# Substitutions in a minibinder against guanosine polyphosphate pyrophosphohydrolase

The target was guanosine polyphosphate pyrophosphohydrolase from the Burkholderia cepacia complex.

Target sequence: MTKVQGPINHKAVIAYCYQDKAYKKALELAKKLYQKEKRKYTGVNYLSHPLTVASLLLEVGVSSEAMVVSALQDTLTRTSLKESTIRTEFGDAVADLVITLTPVKSADGSQDNEAYKAKLASAGPDIQTVKLASLLDEVCAIPAGKLSAEADLINTSADLAAVLTAGNAEIARRVQAILRRARA

Starting binder sequence: MDEIEKILKDPKNREVLSKIRSEFNNNEEAFKLFLWLMPGIEDEELEKIFTPEQLEIIRKLAR

Computed backbone of the complex, before any changes:
């Protein structure tokens, strides 16, 4: 249930690939890595997430670096891709930003949300915008009948969104709107 | 001749393919990239752009 996020402009993302070779390279790598990865509820290939995020980012305008990072942001957790490969293929700055967007683990293997919030809060506006766009897509993907089952995801998303105060205001507004609907 | 080439060369498909390609300003590389990205595009989004006849052909080409 996703009317809050607005239409997804896949043609704009495709056109952007011809303006930004680094972004195209990152998207192609993500496509290969997500061959067998699917979204939890729709079963569509996981590439739908970075494509939706890219569409949102193009609406508001972010740096090429942020566009590249957005294509790779889940690859360290959802695939076998190594940080060192990102550094070799895209440079240290991109790799460091992907790490910034990667959840933090405690010693016991659980997610350390306080440490993650601290990394996110210190990130620049474009990277905070990438995270806001990701949260918007993740919450919008939850079916109305699954909201109770995803209460932890919804609450964590609200908690993360609260520290992303330098992110794009329009995407932040949409995030608050979908969180309000999900918690009602 | 493979299945994709048969679809592309079938004269019965020519008008439908022309309309599909016009969505990409007749840029063949953009059309190929679209087909390659299509597993990440939900049916609801495709249906906003293309007719059922167009989608039938697109889905065959994207296999």
């Amino acid at each position: 249930m996703t009317k809050v996020q607005g239409p997804i402009n896949h043609k704009a993302v495709i056109a952007y690939c011809y303006q930004d070779k680094a972004y195209k390279k990152a998207l192609e790598l993500a496509k290969k890595l997500y061959q067998k990865e699917k979204r939890k509820y729709t079963g569509v290939n996981y590439l739908s997430h970075p494509l939706t995020v890219a569409s949102l980012l193009l609406e508001v305008g972010v740096s090429s670096e942020a566009m590249v990072v957005s294509a790779l942001q889940d690859t360290l957790t959802r695939t076998s891709l190594k940080e060192s490969t990102i550094r070799t293929e895209f440079g240290d700055a991109v790799a460091d930003l992907v790490i910034t967007l990667t959840p933090v683990k405690s010693a016991d293997g659980s997610q350390d949300n306080e440490a993650y919030k601290a990394k996110l809060a210190s990130a620049g506006p474009d990277i905070q915008t990438v995270k806001l766009a990701s949260l918007l897509d993740e919450v919008c993907a939850i079916p109305a009948g699954k909201l109770s089952a995803e209460a932890d995801l919804i609450n964590t998303s609200a908690d993360l969104a609260a520290v992303l105060t330098a992110g794009n205001a329009e995407i932040a507004r949409r995030v608050q709107a979908i969180l309000r609907r999900a918690r009602a | 001749m493979d299945e994709i080439e048969k679809i592309l060369k079938d004269p019965k498909n020519r008008e439908v393919l022309s309309k599909i390609r016009s969505e990409f300003n007749n840029n063949e590389e953009a059309f190929k990239l679209f087909l390659w990205l299509m597993p990440g595009i939900e049916d609801e989004e495709l249906e906003k752009i293309f007719t059922p006849e167009q989608l039938e052909i697109i889905r065959k080409l994207a296999r």

Nothing was measured at the bench; every structure and every effect on binding was a computed prediction.

1. The p.Ile41Glu/p.Glu42Leu variant was flagged as much looser in predicted binding than the starting design. In the binder's loop, Ile41 had rested against target His10, and Glu42 against target Val44. The binder shifted: Glu41 met Val44, Leu42 found no lasting partner, and binder Glu45 left target Ile8 and His10. New contacts elsewhere apparently did not compensate, though neither substitution could be blamed alone.

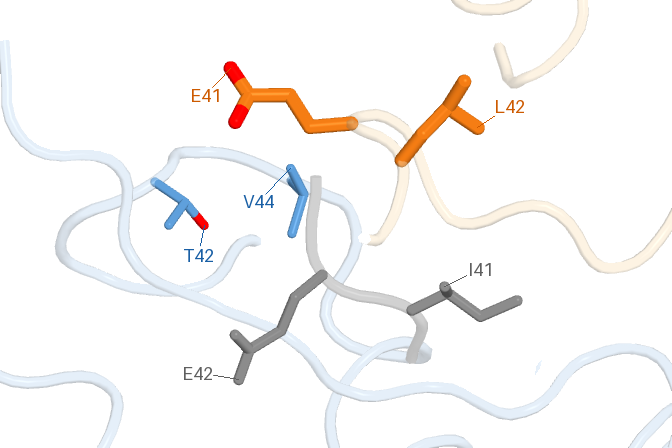
The p.Ile41Glu/p.Glu42Leu site, with the old binder laid onto the new pose, old side chains in gray, new ones in orange, and target Thr42 and Val44 in blue. In every panel, a dashed line is a polar contact in that particular model; the text goes by what most predictions agree on, which may be fewer bonds.

2. The predicted affinity of the p.Leu33Phe variant, set against the starting design, came out ahead. On binder helix 3, Leu33 had touched target Ile14, Cys17 and Tyr18. Phenylalanine kept Ile14 and Cys17 and traded Tyr18 for Lys24 and Glu28, while binder Trp36 gained target Lys32. The larger ring probably spanned this helical surface better, since even charged residues offer nonpolar stems to lean on. The substitution was carried forward.

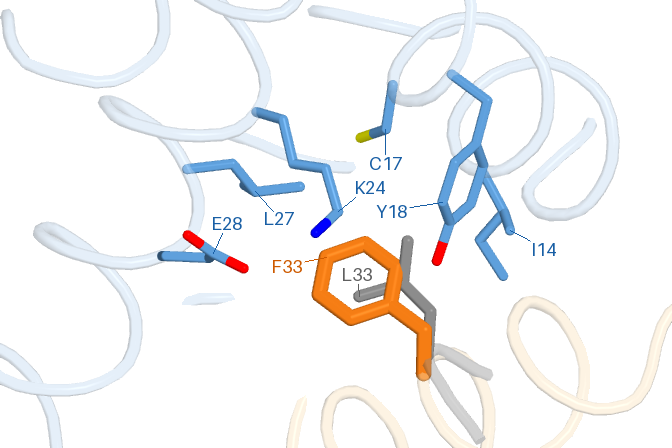
The p.Leu33Phe site with target Ile14, Cys17, Tyr18, Lys24, Leu27 and Glu28.

3. When p.Glu44Phe/p.Glu45Gln went into the binder, predicted affinity fell sharply. On helix 4, position 44 had no stable target contact before or after, while position 45 exchanged target His10 for contact with Ile8 and a hydrogen bond to its backbone. Removing two negative charges or leaving a hydrophobic ring unpartnered may have hurt, but the effects were not separated.

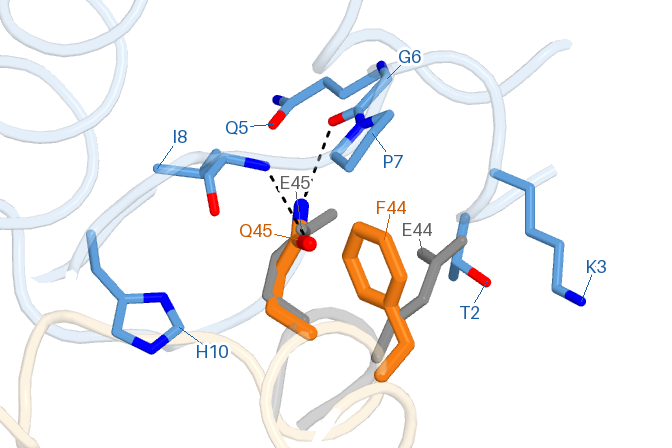
The p.Glu44Phe/p.Glu45Gln site with target residues including Lys3, Pro7, Ile8 and His10.

4. Next to the best design so far, the p.Ile49Glu variant was predicted to bind far worse. Ile49, on binder helix 4, had made no persistent contact. Glutamate formed a salt bridge with target Lys11, while binder Trp36 lost target Lys32. Pairing charges costs them some of their surrounding water, so in this setting the new bridge may not have paid for itself.

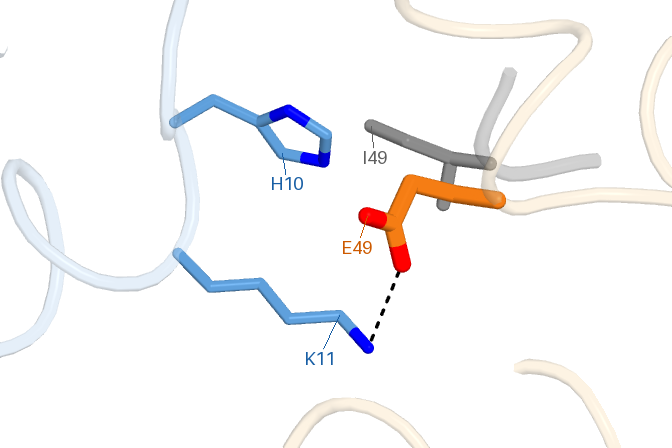
The p.Ile49Glu site with target His10 and Lys11.

5. The takeaway for p.Phe24Tyr was that modelled binding held steady. Phe24, on binder helix 2, had only grazed target Lys11 and Ile14. Tyrosine, with its added hydroxyl, hydrogen-bonded to target His10 and lay against His10 and Lys11. Elsewhere, binder Glu45 gained target Pro7 and Ile8, but binder Phe33 lost target Glu28 and binder Phe34 moved from target Ile14 to His10. Gains and losses seemed to cancel, and Phe24 stayed.

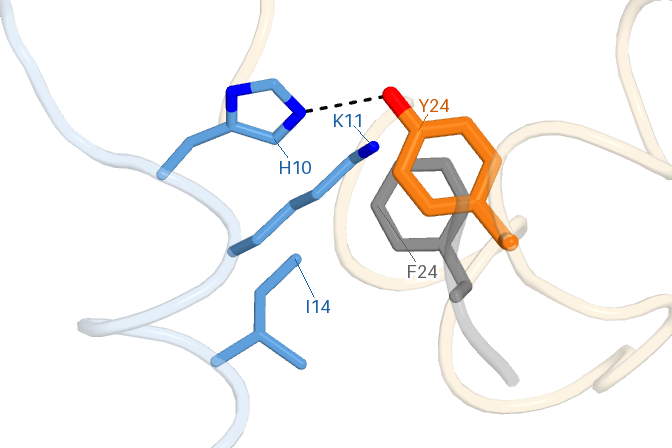
The p.Phe24Tyr site with target His10, Lys11 and Ile14.

6. The prediction flagged p.Phe33Gly/p.Ile41Val as far looser than the best design so far. Binder Phe33 had covered target Ile14, Cys17, Lys24 and Glu28, and binder Ile41 had met target His10. The variant could not be placed reliably on the target. Glycine removes the ring and tends to destabilize helices, while valine shortens the loop side chain, so either could have contributed.

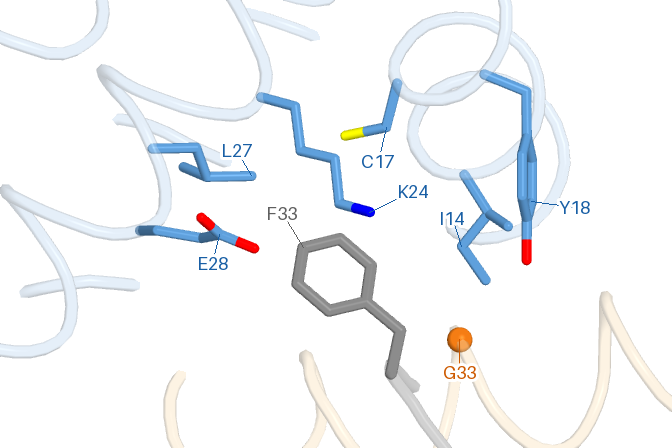
The p.Phe33Gly site with target Ile14, Cys17, Tyr18, Lys24, Leu27 and Glu28.

7. The computed affinity of the p.Pro39Gln variant came out far behind that of the best design so far. Pro39, in the binder's loop, had leaned on target Lys31 and shared a backbone-to-backbone hydrogen bond with target Asn45. No trustworthy complex emerged with glutamine. Proline restricts the backbone and may have held the loop in the shape that bond required.

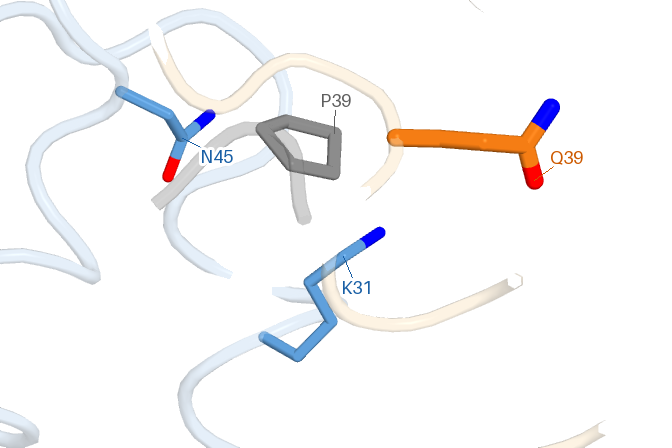
The p.Pro39Gln variant laid onto the earlier design's pose, with target Lys31 and Asn45.

8. With p.Glu45Phe in the binder, predicted affinity held. Glu45, on helix 4, had touched target His10, and phenylalanine reached both His10 and Ile8. This position therefore seemed not to require a negative charge, yet the added hydrophobic contact brought no clear benefit. The substitution was not kept.

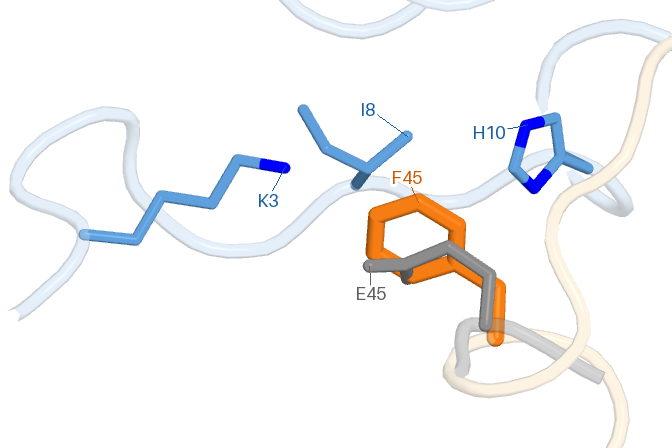
The p.Glu45Phe site with target Lys3, Ile8 and His10.

9. Compared with the best design so far, the p.Phe34Ile/p.Glu44Asp variant bound far worse in the model. Phe34, on binder helix 3, had sat against target Ile14, whereas binder Glu44 had no regular partner. The variant's position on the target was uncertain. Losing the aromatic contact was a plausible cause, but aspartate also favors helices less than glutamate does.

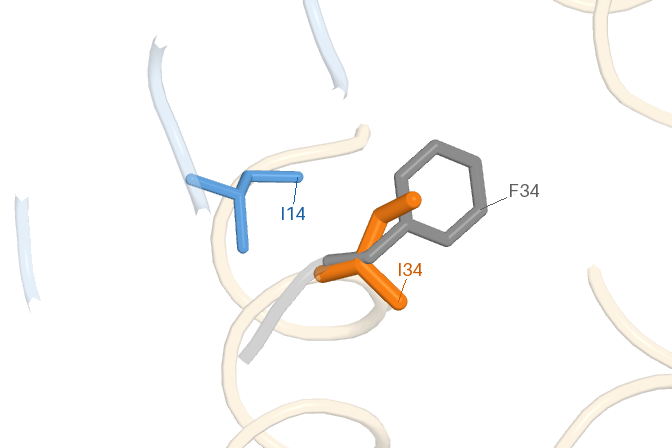
The p.Phe34Ile site with target Ile14.

10. For p.Glu42Asn, the upshot was that predicted binding deteriorated greatly. Glu42, in the binder's loop, had lain against target Val44, which the shorter, neutral asparagine only brushed. Glutamate's reach, its charge or both probably mattered, although this small contact change did not fully explain so large a loss.

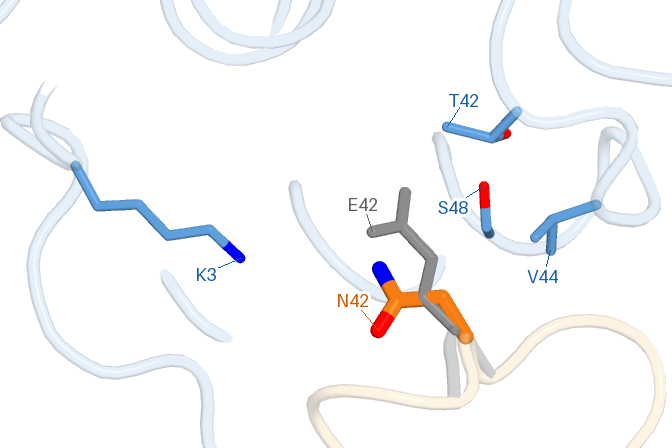
The p.Glu42Asn site with target Lys3, Thr42, Val44 and Ser48.

11. The p.Glu29Leu variant was flagged by the model as much looser than the best design so far. Glu29, on binder helix 3, had rested on target Tyr18, whereas leucine hydrogen-bonded to it through the binder's backbone. Binder Phe33, Trp36 and Glu45 also lost target Glu28, Lys32 and His10, respectively. Despite some new contacts, the disturbance appeared to spread across the interface.

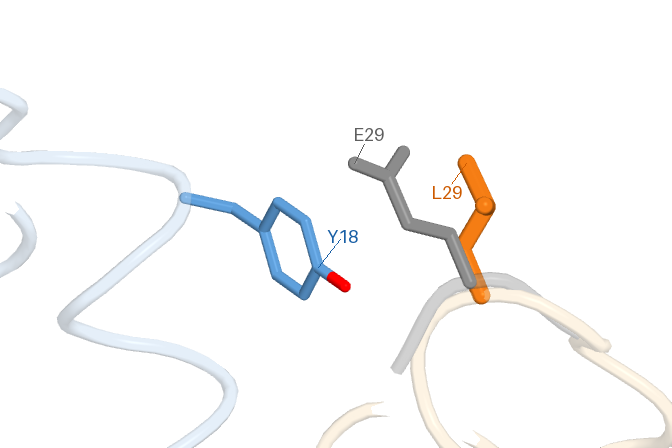
The p.Glu29Leu site with target Tyr18.

12. Set against the best design so far, the p.Trp36Glu/p.Glu45Asp variant came out ahead in predicted affinity. Trp36, on binder helix 3, had spread over target Glu28, Lys31 and Lys32; glutamate kept only Lys31 but formed a salt bridge with it. On helix 4, Asp45 retained target His10 and added a salt bridge to target Lys3. Binder Glu29 and Ala30 gained contacts with target Tyr18, and binder Phe33 reached target Leu27. Matching acids to lysines probably helped, though neither substitution was tested alone. Both were carried forward.

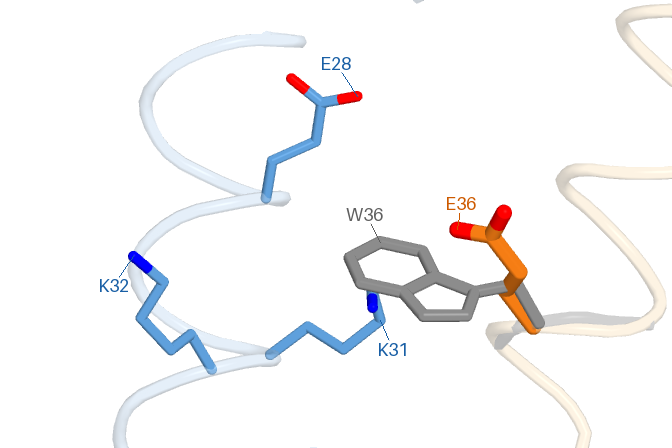
The p.Trp36Glu site with target Glu28, Lys31 and Lys32.

13. When p.Glu44Ile was introduced, computed affinity fell. In the best design so far, Glu44 on helix 4 now touched target Met1 and hydrogen-bonded to its backbone. Isoleucine, whose side chain cannot form hydrogen bonds, made no lasting contact, and the salt bridge between binder Glu36 and target Lys31 also disappeared. These polar losses probably accounted for the decline.

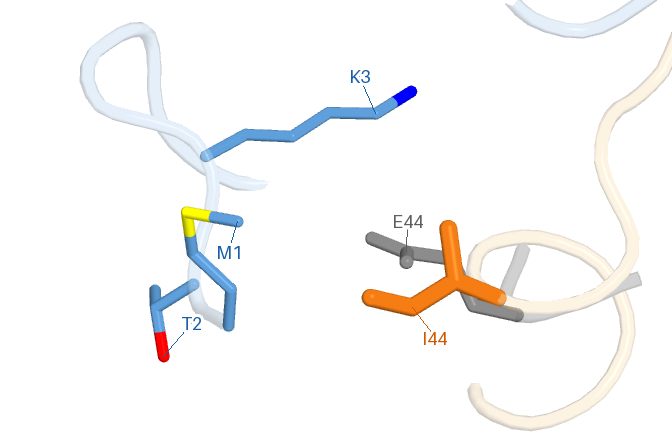
The p.Glu44Ile site with target Met1, Thr2 and Lys3.

14. Beside the best design so far, a new p.Ile49Glu variant was predicted to bind better. Binder Ile49 had by now settled against target Lys11. Glutamate nestled against target Asn9 and His10, hydrogen-bonding to the backbone of His10 and Lys11 and to the His10 side chain, while its own backbone bonded to Lys11. Binder Phe24 and Phe33 gained contact with target Ile14, though some packing elsewhere was lost. The same substitution had fared badly in variant 4, so p.Trp36Glu/p.Glu45Asp may have positioned helix 4 to make these bonds. This time it was carried forward.

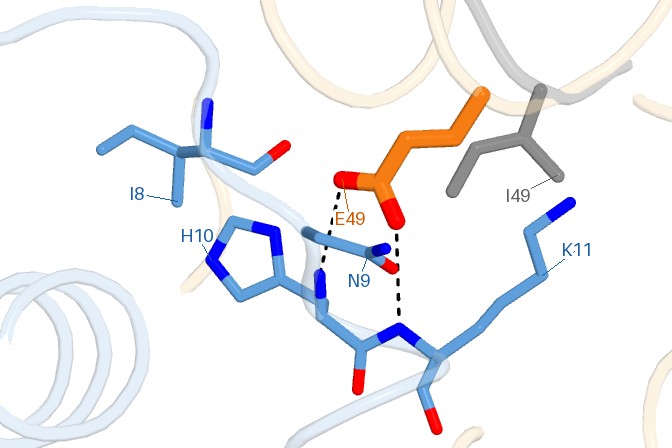
The p.Ile49Glu site with target Ile8, Asn9, His10 and Lys11.

15. The takeaway for p.Glu3Lys was that predicted binding stayed about level. Neither side chain at this position on binder helix 1 engaged the target consistently, which probably explained why reversing the charge mattered little. Glu3 was retained.

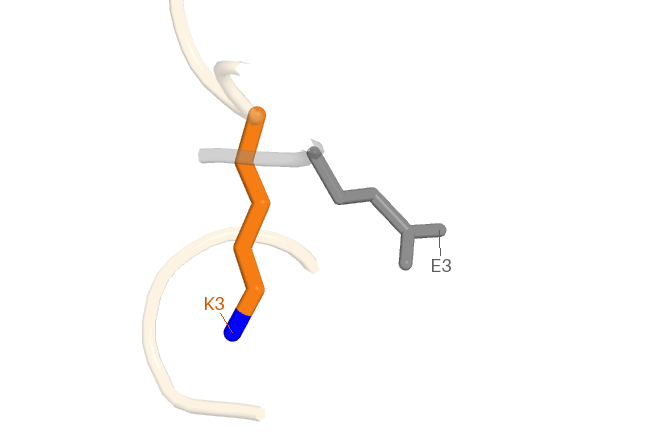
The p.Glu3Lys site, with no target residue near enough to be drawn.

16. The prediction marked p.Leu37Lys as far looser than the best design so far. Leu37, on binder helix 3, had fitted among target Ile14, Lys31 and Leu51. The variant yielded no dependable binding arrangement. A positive charge was probably ill suited to a largely hydrophobic site already bordered by a target lysine.

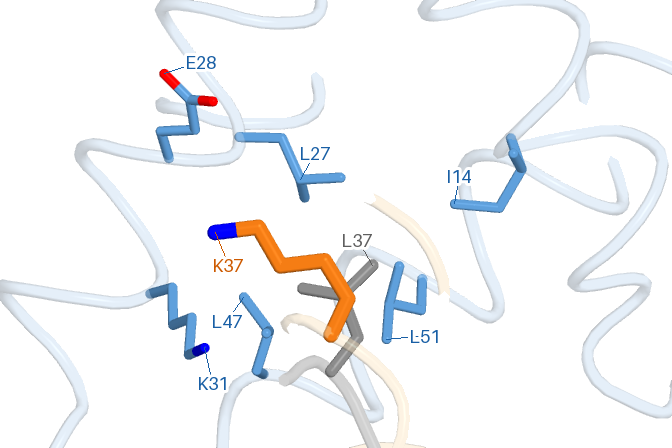
The p.Leu37Lys site with target Ile14, Leu27, Glu28, Lys31, Leu47 and Leu51.

17. The modelled affinity of the p.Leu37Ala/p.Gly40Asn variant came out far behind that of the best design so far. Alanine removed most of the side chain that had reached target Ile14, Lys31 and Leu51. Gly40, in the binder's loop, had skimmed target Val44, Asn45, Leu47, Ser48 and Leu51, perhaps leaving no room for asparagine. With no credible complex to inspect, lost packing and crowding both remained possible causes.

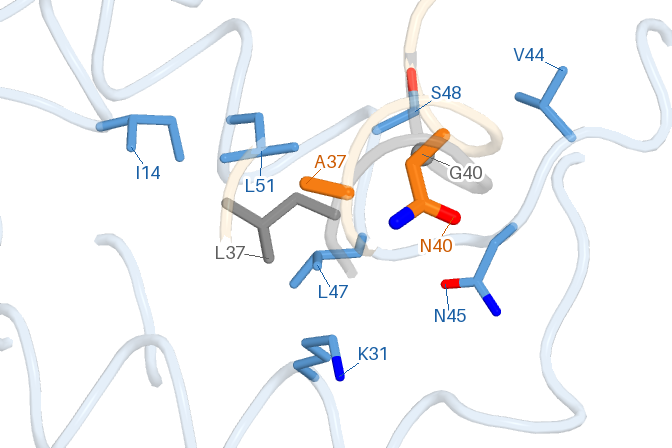
The p.Leu37Ala/p.Gly40Asn site with target Ile14, Lys31, Val44, Asn45, Leu47, Ser48 and Leu51.

The best design overall was variant 14, which carried p.Leu33Phe/p.Trp36Glu/p.Glu45Asp/p.Ile49Glu. It was predicted to bind far better than the starting design, with a confidently modelled interface.

Final binder sequence: MDEIEKILKDPKNREVLSKIRSEFNNNEEAFKFFLELMPGIEDEDLEKEFTPEQLEIIRKLAR

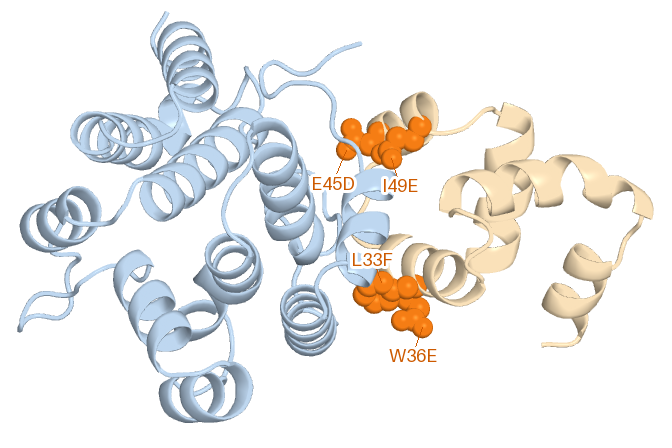
The whole final complex, with the target in pale blue, the binder in pale orange and the side chains that differ from the start as orange spheres.

Against this target, the predictions favored a hydrophobic center on binder helix 3. It comprised an aromatic ring at position 33 across target Ile14, Cys17, Lys24, Leu27 and Glu28, leucine at 37 against target Ile14, Lys31 and Leu51, and probably phenylalanine at 34. In the adjoining loop, they favored proline at 39, bonded through its backbone to target Asn45, and glutamate at 42, which in the final design met target Val44 and Lys3.

Around that center, the predictions favored well-placed acidic side chains on the binder: Glu29 at target Tyr18, Glu36 at target Lys31 together with Asp45 at target His10, and Glu49 at the backbone of target His10 and Lys11. Glu49 helped only once Glu36 and Asp45 were present. Glutamate was also preferred to isoleucine at binder position 44, while the salt bridge from binder Glu23 to target Lys11 was never tested.

The predictions argued against putting a positive charge at binder position 37, replacing Pro39 with glutamine or Glu42 with asparagine, and giving up Glu29 or Glu44 for hydrophobic residues. Every paired change that shrank a central hydrophobic side chain at 33, 34 or 37 also fared badly. Extra contacts alone, such as those of Tyr24 or Phe45 in the binder, were not enough to improve predicted binding.